# Mutating a minibinder against a gammaproteobacterial acyltransferase

The target is an acyltransferase from Gammaproteobacteria.

Target sequence: MTFEEFIALVELKGGKVIGKPSIWKSVKIDLRGLNSNFEFHENSKIDNLTLVDYGGNNNIKIGKYSKVNGLIKIGRKCNLKIGSNFSSTGGMKLHLSESSDIIIGDNCMFGIDINIYNHDYHPIFSIDTGERLNFSKSVYLEDHIWLANKTTILKGVTISTGSVIGIGSVVSKDIPPNSIAVGNPAIVVKSGITWDRASLNTSHLDGIKHFDEI

Starting binder: SDFDDLLDPDEDLAHFREAMADEDGDLTPAEKLQIALAWAEVMARMGPKGEGVIAELLEIFEESLAR

Predicted structure:
């Protein structure tokens, strides 16, 4: 659908659109809910995105210079916020429900086929108490986070600033800042690190022209 | 991407149950009906896979209006 068709659909369903991405290409939107709001900041780019809004009252915000693609499945009363300078290579899937959020900070870099779940789709109960054990919980990625290809982030996880998650990992616990975590479940294997988008053939941090701390 | 492979009716029904539960009471009966009709339209367009769950959608919707 075109961006103008998207605005018309959102407004028909009682929501609003603020701002306009600089790229809007190959976008499919399915709004089954009511009253969901969308906000696009300067030079945000939406290319090859499918979004399904199941229950409405959702808020989606895309920060400046961010490139968003993949599949967004959003239930009801959820906030999806993506900060500035975000990128995803492709195949990203974000799953939100039960008034729980996915919040992604600035300068995050996602590889291919990243999955983030803030919920489990189905309840799990204690046999002894009858109580539900697996309520949805927000996921927080702070700033400057690199998720390598095929990483999965589970509900209630916070990944702190500067950290890297190794290829194919499943993150079920919080990750401290400036750390490399790998595996299923992911565990910290190195601390005191940083990373940059700089290409190969870089041997020292001082040689990086775009290091954010300078 | 393959939209039909990504739309599982059982996962979709979990989202519909959430919306109809409306724990905070934010939806009027008319708004619940608008949502239910949008869902039924989408399920009908999925062919046999989606059509197979329309009766369950109606049950969930009717239960949500009971008291």
């Amino acid at each position: 659908m075109t961006f103008e068709e998207f605005i018309a659909l959102v407004e028909l369903k009682g929501g609003k659109v603020i701002g306009k991405p600089s790229i809007w290409k190959s976008v499919k939107i399915d709004l089954r809910g009511l009253n969901s709001n969308f906000e696009f900041h300067e030079n945000s780019k939406i290319d090859n995105l499918t979004l399904v809004d199941y229950g409405g009252n959702n808020n989606i915000k895309i920060g400046k210079y961010s490139k968003v693609n993949g599949l967004i499945k959003i239930g009801r009363k959820c906030n999806l916020k993506i900060g500035s300078n975000f990128s995803s290579t492709g195949g990203m899937k974000l799953h939100l429900s039960e008034s729980s959020d996915i919040i992604i900070g600035d300068n995050c870099m996602f590889g291919i086929d990243i999955n983030i779940y803030n919920h489990d789709y189905h309840p799990i109960f204690s046999i002894d108490t009858g109580e539900r054990l697996n309520f949805s919980k927000s996921v927080y990625l702070e700033d400057h986070i690199w998720l390598a290809n095929k990483t999965t982030i589970l509900k209630g996880v916070t990944i702190s600033t500067g950290s890297v998650i190794g290829i194919g990992s499943v993150v079920s616990k919080d990750i401290p800042p400036n750390s490399i975590a790998v595996g299923n479940p992911a565990i910290v294997v190195k601390s005191g690190i940083t990373w940059d988008r700089a290409s190969l053939n870089t041997s020292h941090l001082d040689g990086i022209k775009h290091f954010d701390e300078i | 991407s393959d939209f039909d492979d990504l739309l599982d009716p059982d996962e979709d029904l979990a989202h519909f149950r959430e919306a109809m539960a409306d724990e905070d009471g934010d939806l009027t009966p008319a708004e619940k009906l608008q949502i239910a009709l949008a869902w039924a339209e989408v399920m009908a367009r999925m062919g046999p896979k989606g059509e197979g769950v329309i009766a369950e959608l109606l049950e969930i919707f009717e239960e949500s209006l009971a008291r």

Every effect here reflects how a model rates a predicted interface, so structures and outcomes are both computed, not measured.

## Ala14 to Ile, Glu18 to Tyr, Asp22 to Gln, Leu27 to Tyr

Mutating binder alanine 14 to isoleucine, glutamate 18 to tyrosine, aspartate 22 to glutamine and leucine 27 to tyrosine ranks worse than the starting binder, which remains the template. Ile14 rests against target Tyr121 and His122, and both new tyrosines find hydrogen bonds. However, Glu18's bonds to target Ser97 and the Glu98 backbone disappear, as does Asp22's salt bridge to target Arg76. The losses may outweigh the gains, but no single mutation can be blamed.

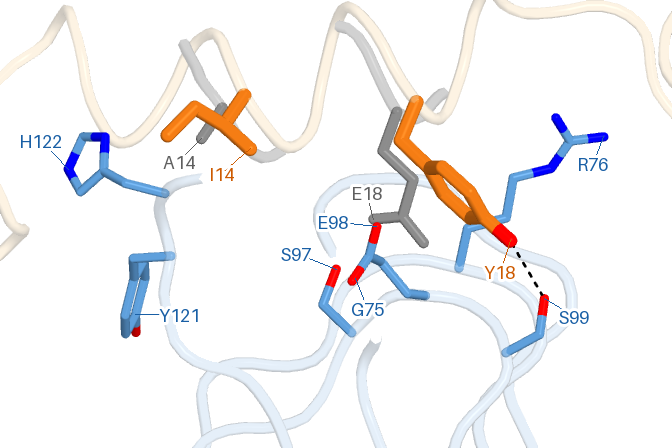
Binder Glu18 to Tyr and Ala14 to Ile (old side chains gray, new orange), with target residues including Arg76, Glu98 and Tyr121 in blue. Throughout, dashed lines are the polar contacts of just the one model drawn; the text counts only contacts that most of the models share.

## Asp22 to Tyr

Aspartate 22 to tyrosine ranks about level with the template and is not kept. This loop residue gives up its salt bridge to target Arg76 without finding a lasting partner, and the binder docks differently.

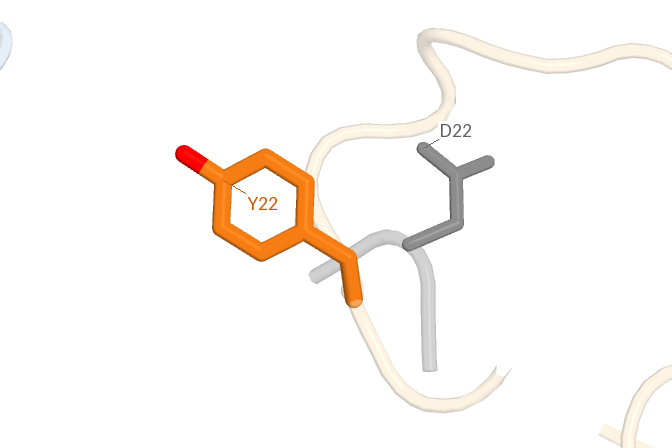
Asp22 to Tyr, with the old binder overlaid on the new pose and no target residue near enough to draw.

## Gln34 to Arg

Glutamine 34 to arginine, in helix 2, hardly moves the ranking, so the template stands. Arginine keeps the contact with target Leu34 and adds a hydrogen bond to the target's Leu12 backbone, to no evident benefit.

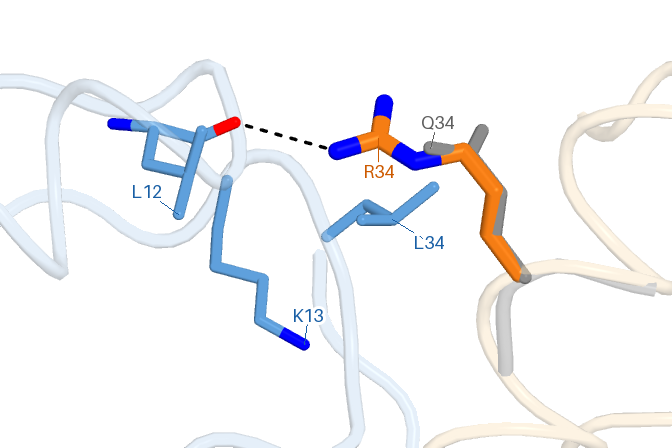
Gln34 to Arg beside target Leu12, Lys13 and Leu34.

## Glu11 to Asp, Ala19 to Met, Glu31 to Arg, Gln34 to Met

Combining glutamate 11 to aspartate, alanine 19 to methionine, glutamate 31 to arginine and glutamine 34 to methionine gives a poorer predicted binder. The pose shifts: Asp11 pairs with target Arg76 and Lys77 instead of Lys73, and binder positions 31 and 34 leave target Leu34. Any of the four could drive the move.

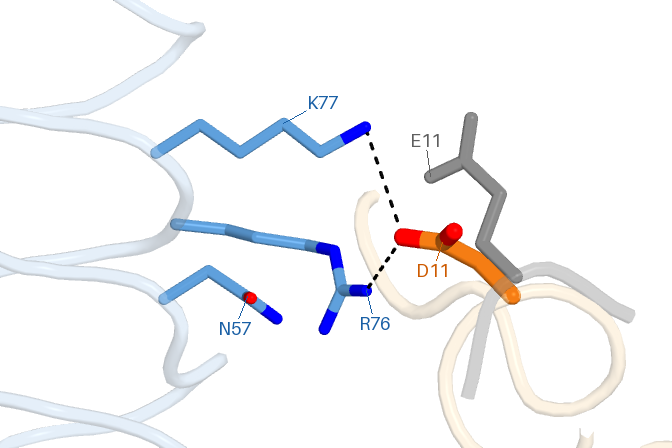
Glu11 to Asp near target Arg76 and Lys77, with the old binder overlaid on the new pose.

## Glu11 to Ile

Glutamate 11 to isoleucine ranks much the same and is set aside. This helix 1 position still touches target Tyr121 but loses its salt bridge to target Lys73, suggesting that this template can spare the charge pair.

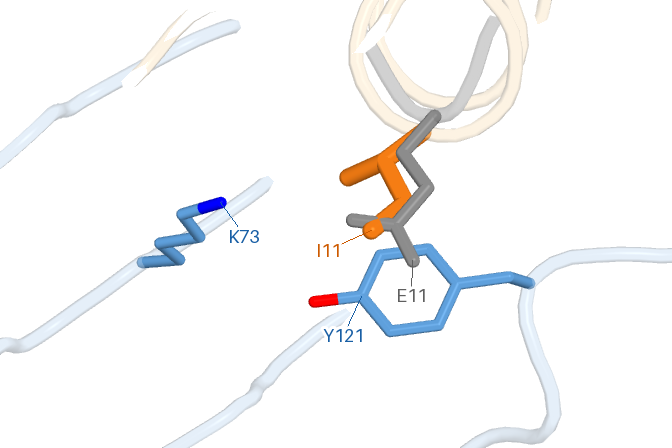
Glu11 to Ile beside target Lys73 and Tyr121.

## His15 to Arg

With histidine 15 to arginine, the design ranks far lower. From helix 1, histidine lies against target Tyr54 and Tyr121 and hydrogen-bonds to target Ser97. Arginine ends up beside target Arg32 in a changed pose. Losing the ring and bringing positive charges together probably both hurt.

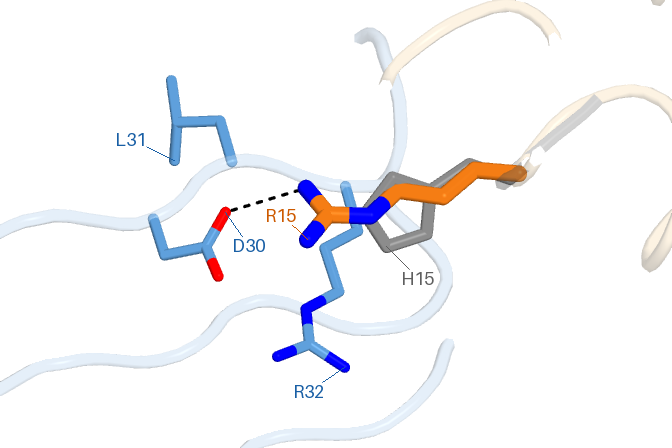
His15 to Arg near target Asp30 and Arg32, with the old binder overlaid on the new pose.

## Ala14 to Phe, His15 to Phe, Asp22 to Tyr, Trp39 to Phe

Together, alanine 14 to phenylalanine, histidine 15 to phenylalanine, aspartate 22 to tyrosine and tryptophan 39 to phenylalanine rank better, making this the template.

Phe14 reaches target Ser97, His119 and Tyr121, where alanine only grazed the surface. Phe15 sits among target Tyr54, Gly75, His119 and Tyr121. Tyr22, partnerless when tried alone, now lies along target Arg76 and Lys77 and hydrogen-bonds to target Ser99 and the Arg76 backbone. Phe39 still meets target Arg32 and Tyr54, without tryptophan's hydrogen bond.

Broader aromatic packing plausibly outweighs the losses, including binder Asp24's salt bridge to target Lys77, but the credit belongs to the set.

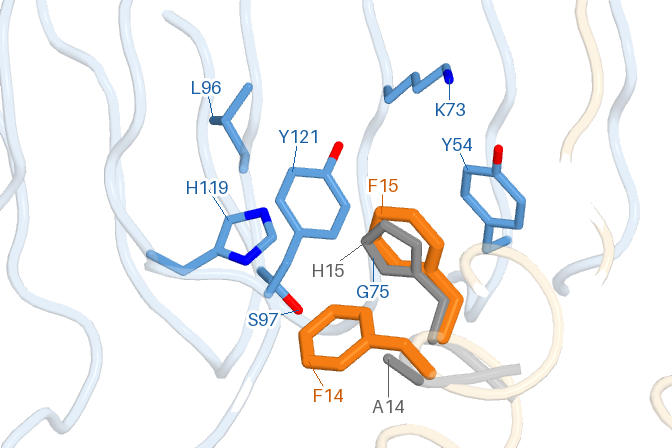
His15 to Phe and Ala14 to Phe among target Tyr54, Ser97, His119 and Tyr121.

## Asp12 to Thr

Aspartate 12 to threonine ranks far worse than the new template. Neutral threonine cannot replace helix 1's salt bridge to target Arg32, which looks like an important anchor. Binder Tyr22 also loses a hydrogen bond to target Ser99.

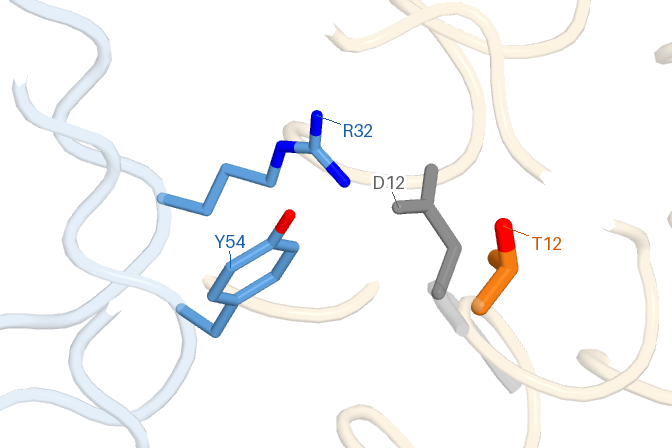
Asp12 to Thr beside target Arg32 and Tyr54.

## Glu11 to Trp

Glutamate 11 to tryptophan yields a much poorer predicted binder. Contact with target Tyr121 survives, while the bridge to target Lys73 goes. Isoleucine lost that bridge harmlessly in the earlier template, so bulk may be the problem. Consistent with a wider disturbance, binder Phe3, Tyr22 and Leu27 also lose contacts.

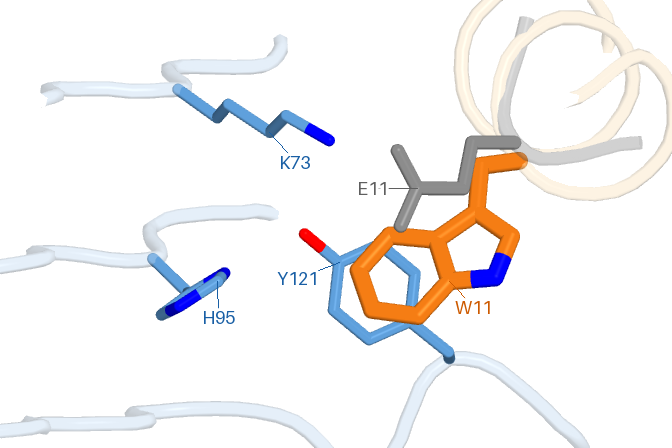
Glu11 to Trp near target Lys73, His95 and Tyr121.

## Phe14 to Met

Phenylalanine 14 to methionine ranks higher and joins the template. Methionine stays against target Tyr121 but lets go of target Ser97 and His119, so the contacts do not explain the gain. Evidently a member of a successful set can still be improved.

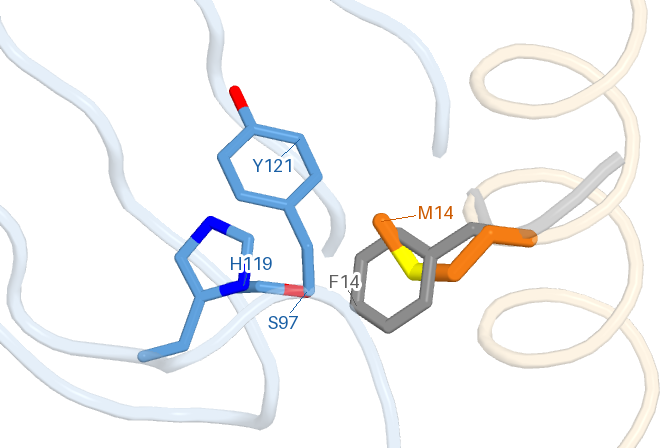
Phe14 to Met beside target Ser97, His119 and Tyr121.

## Asp26 to Thr

Changing aspartate 26 to threonine lowers the ranking. The loop aspartate forms salt bridges with target Arg76 and Lys77, whereas threonine hydrogen-bonds to the first and leans on the second. Binder Asp24 regains its bridge to that lysine, but apparently cannot compensate.

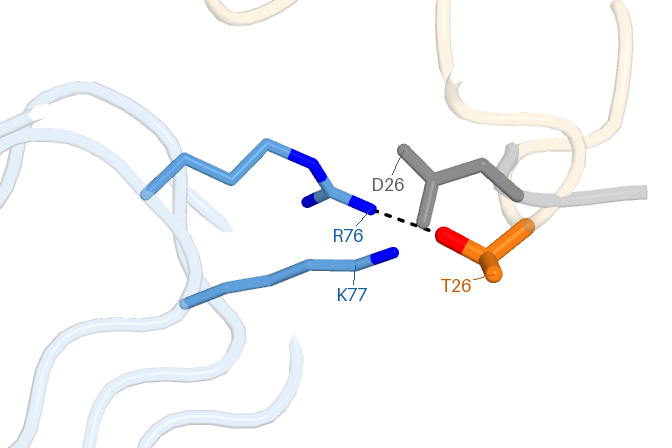
Asp26 to Thr beside target Arg76 and Lys77.

## Phe39 to Leu

Phenylalanine 39 to leucine ranks far lower. The ring on helix 2 covers target Arg32 and Tyr54, while leucine only brushes the arginine. A broad, flat face seems to matter beyond hydrophobicity alone.

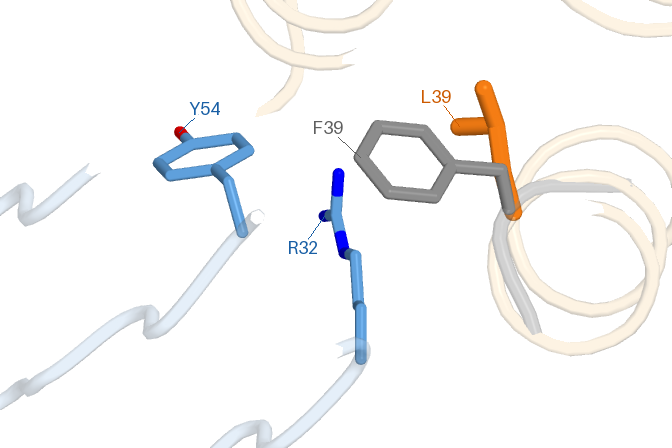
Phe39 to Leu beside target Arg32 and Tyr54.

## Ala19 to Tyr, Tyr22 to Met, Leu27 to Met, Val42 to Met

A design carrying alanine 19 to tyrosine, tyrosine 22 to methionine, leucine 27 to methionine and valine 42 to methionine ranks much worse. Tyr19 adds packing against target Tyr54, Gly55 and Arg76, and the methionines all touch the target. However, position 22 loses its hydrogen bonds, and binder Glu18 loses those to target Ser97 and Arg76 while nearing the like-charged target Glu98. The added packing probably cannot repay this polar damage.

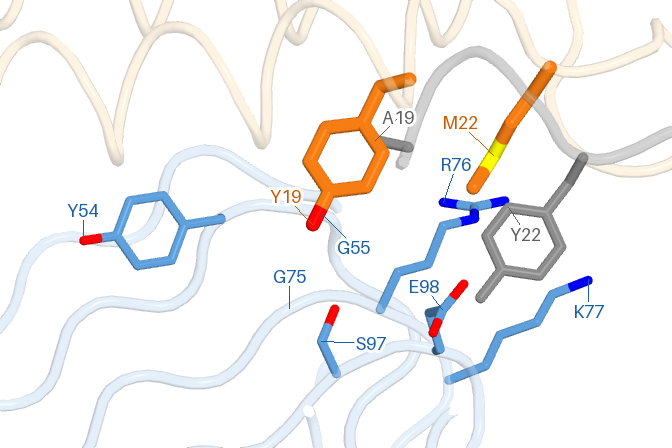
Tyr22 to Met and Ala19 to Tyr near target Tyr54, Gly55 and Arg76.

## Asp12 to Trp, Tyr22 to Trp, Ile35 to Trp, Phe39 to Ile

Aspartate 12 to tryptophan, tyrosine 22 to tryptophan, isoleucine 35 to tryptophan and phenylalanine 39 to isoleucine make a far poorer predicted binder. Its placement is too uncertain to read contacts from. Removing Asp12 and Phe39, each costly to replace alone, likely contributes.

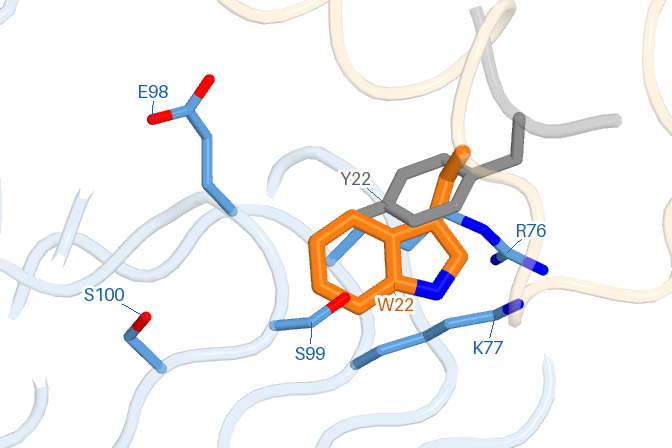
Tyr22 to Trp overlaid on the template's pose, near target Arg76, Lys77 and Ser99.

## Phe15 to Glu

Phenylalanine 15 to glutamate drops the ranking steeply. Glutamate touches target Tyr54 and hydrogen-bonds to target Ser97, but abandons target Gly75, His119 and Tyr121. Binder Glu18 also loses its hydrogen bonds. A carboxylate seems ill suited to this aromatic pocket and may compete with Glu18.

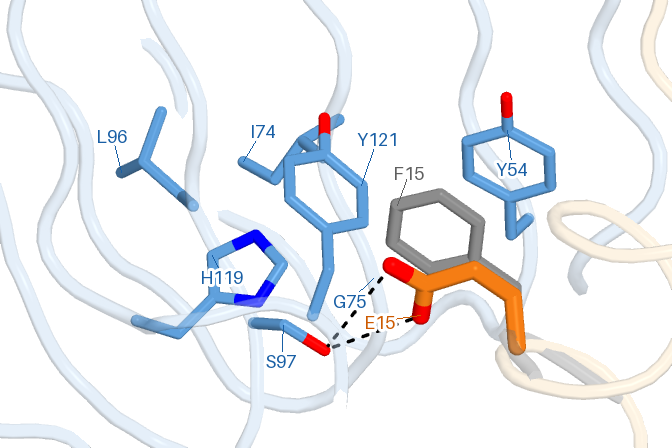
Phe15 to Glu among target Tyr54, Ser97, His119 and Tyr121.

## Phe15 to Tyr

Phenylalanine 15 to tyrosine roughly ties with the template, so phenylalanine stays. Tyrosine preserves the ring's contacts and adds a hydrogen bond to target Tyr121, suggesting that the ring does most of the work.

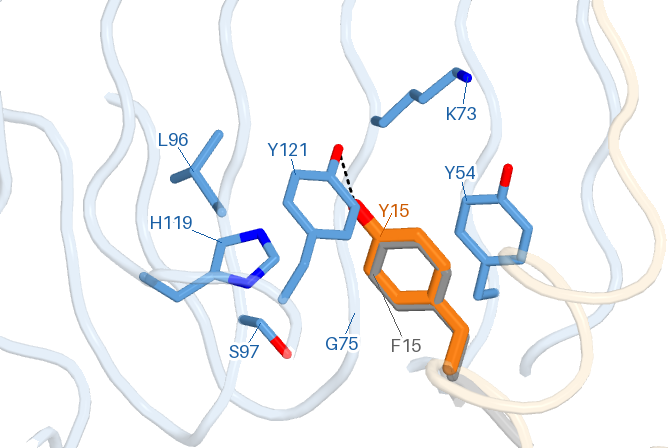
Phe15 to Tyr among target Tyr54, Gly75, His119 and Tyr121.

## Leu6 to Val

Leucine 6 to valine ranks better and is kept. In the template, this loop leucine rests on target Thr50. Valine instead meets target Leu71 and makes a backbone hydrogen bond to target Lys73, as leucine did in the starting binder. Binder Phe3 gains contact with target Ile29, and binder Leu7 with target Val52. The smaller side chain may let the whole loop settle closer.

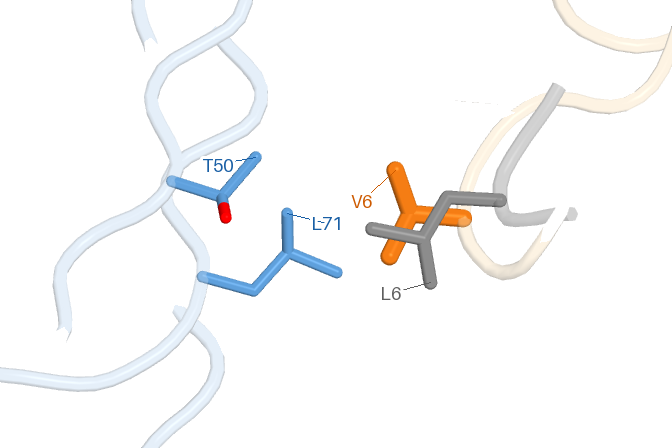
Leu6 to Val beside target Thr50 and Leu71.

## What this target wants from a binder

The best design carries Val6, Met14, Phe15, Tyr22 and Phe39. It ranks far higher than the start, with a confidently predicted interface.

Its sequence: SDFDDVLDPDEDLMFFREAMAYEDGDLTPAEKLQIALAFAEVMARMGPKGEGVIAELLEIFEESLAR

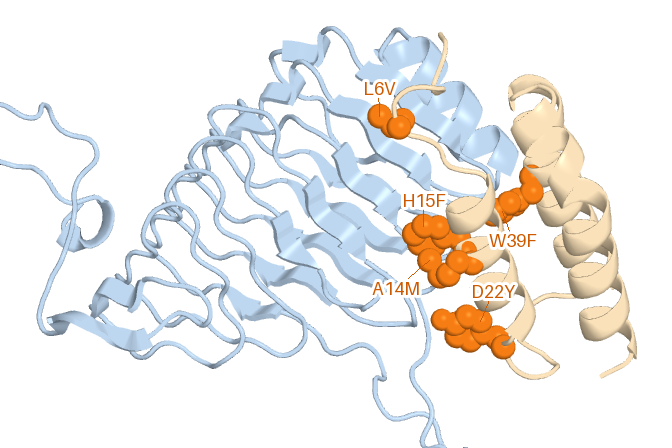
The final complex, with the target pale blue, the binder pale orange and the mutated side chains as orange spheres.

The predictions favor aromatic rings at binder position 15, among target Tyr54, His119 and Tyr121, and at 39, against target Arg32 and Tyr54. They also favor aspartates facing positive charge: binder Asp12 opposite target Arg32, and binder Asp26 opposite target Arg76 and Lys77.

Around these anchors, they prefer methionine over phenylalanine at binder position 14, valine over leucine at 6, and intact hydrogen bonds from binder Glu18 and Tyr22, though that tyrosine engages only alongside other mutations. They disfavor charge at 15, tryptophan at 11, leucine at 39, and trading polar contacts for extra bulk.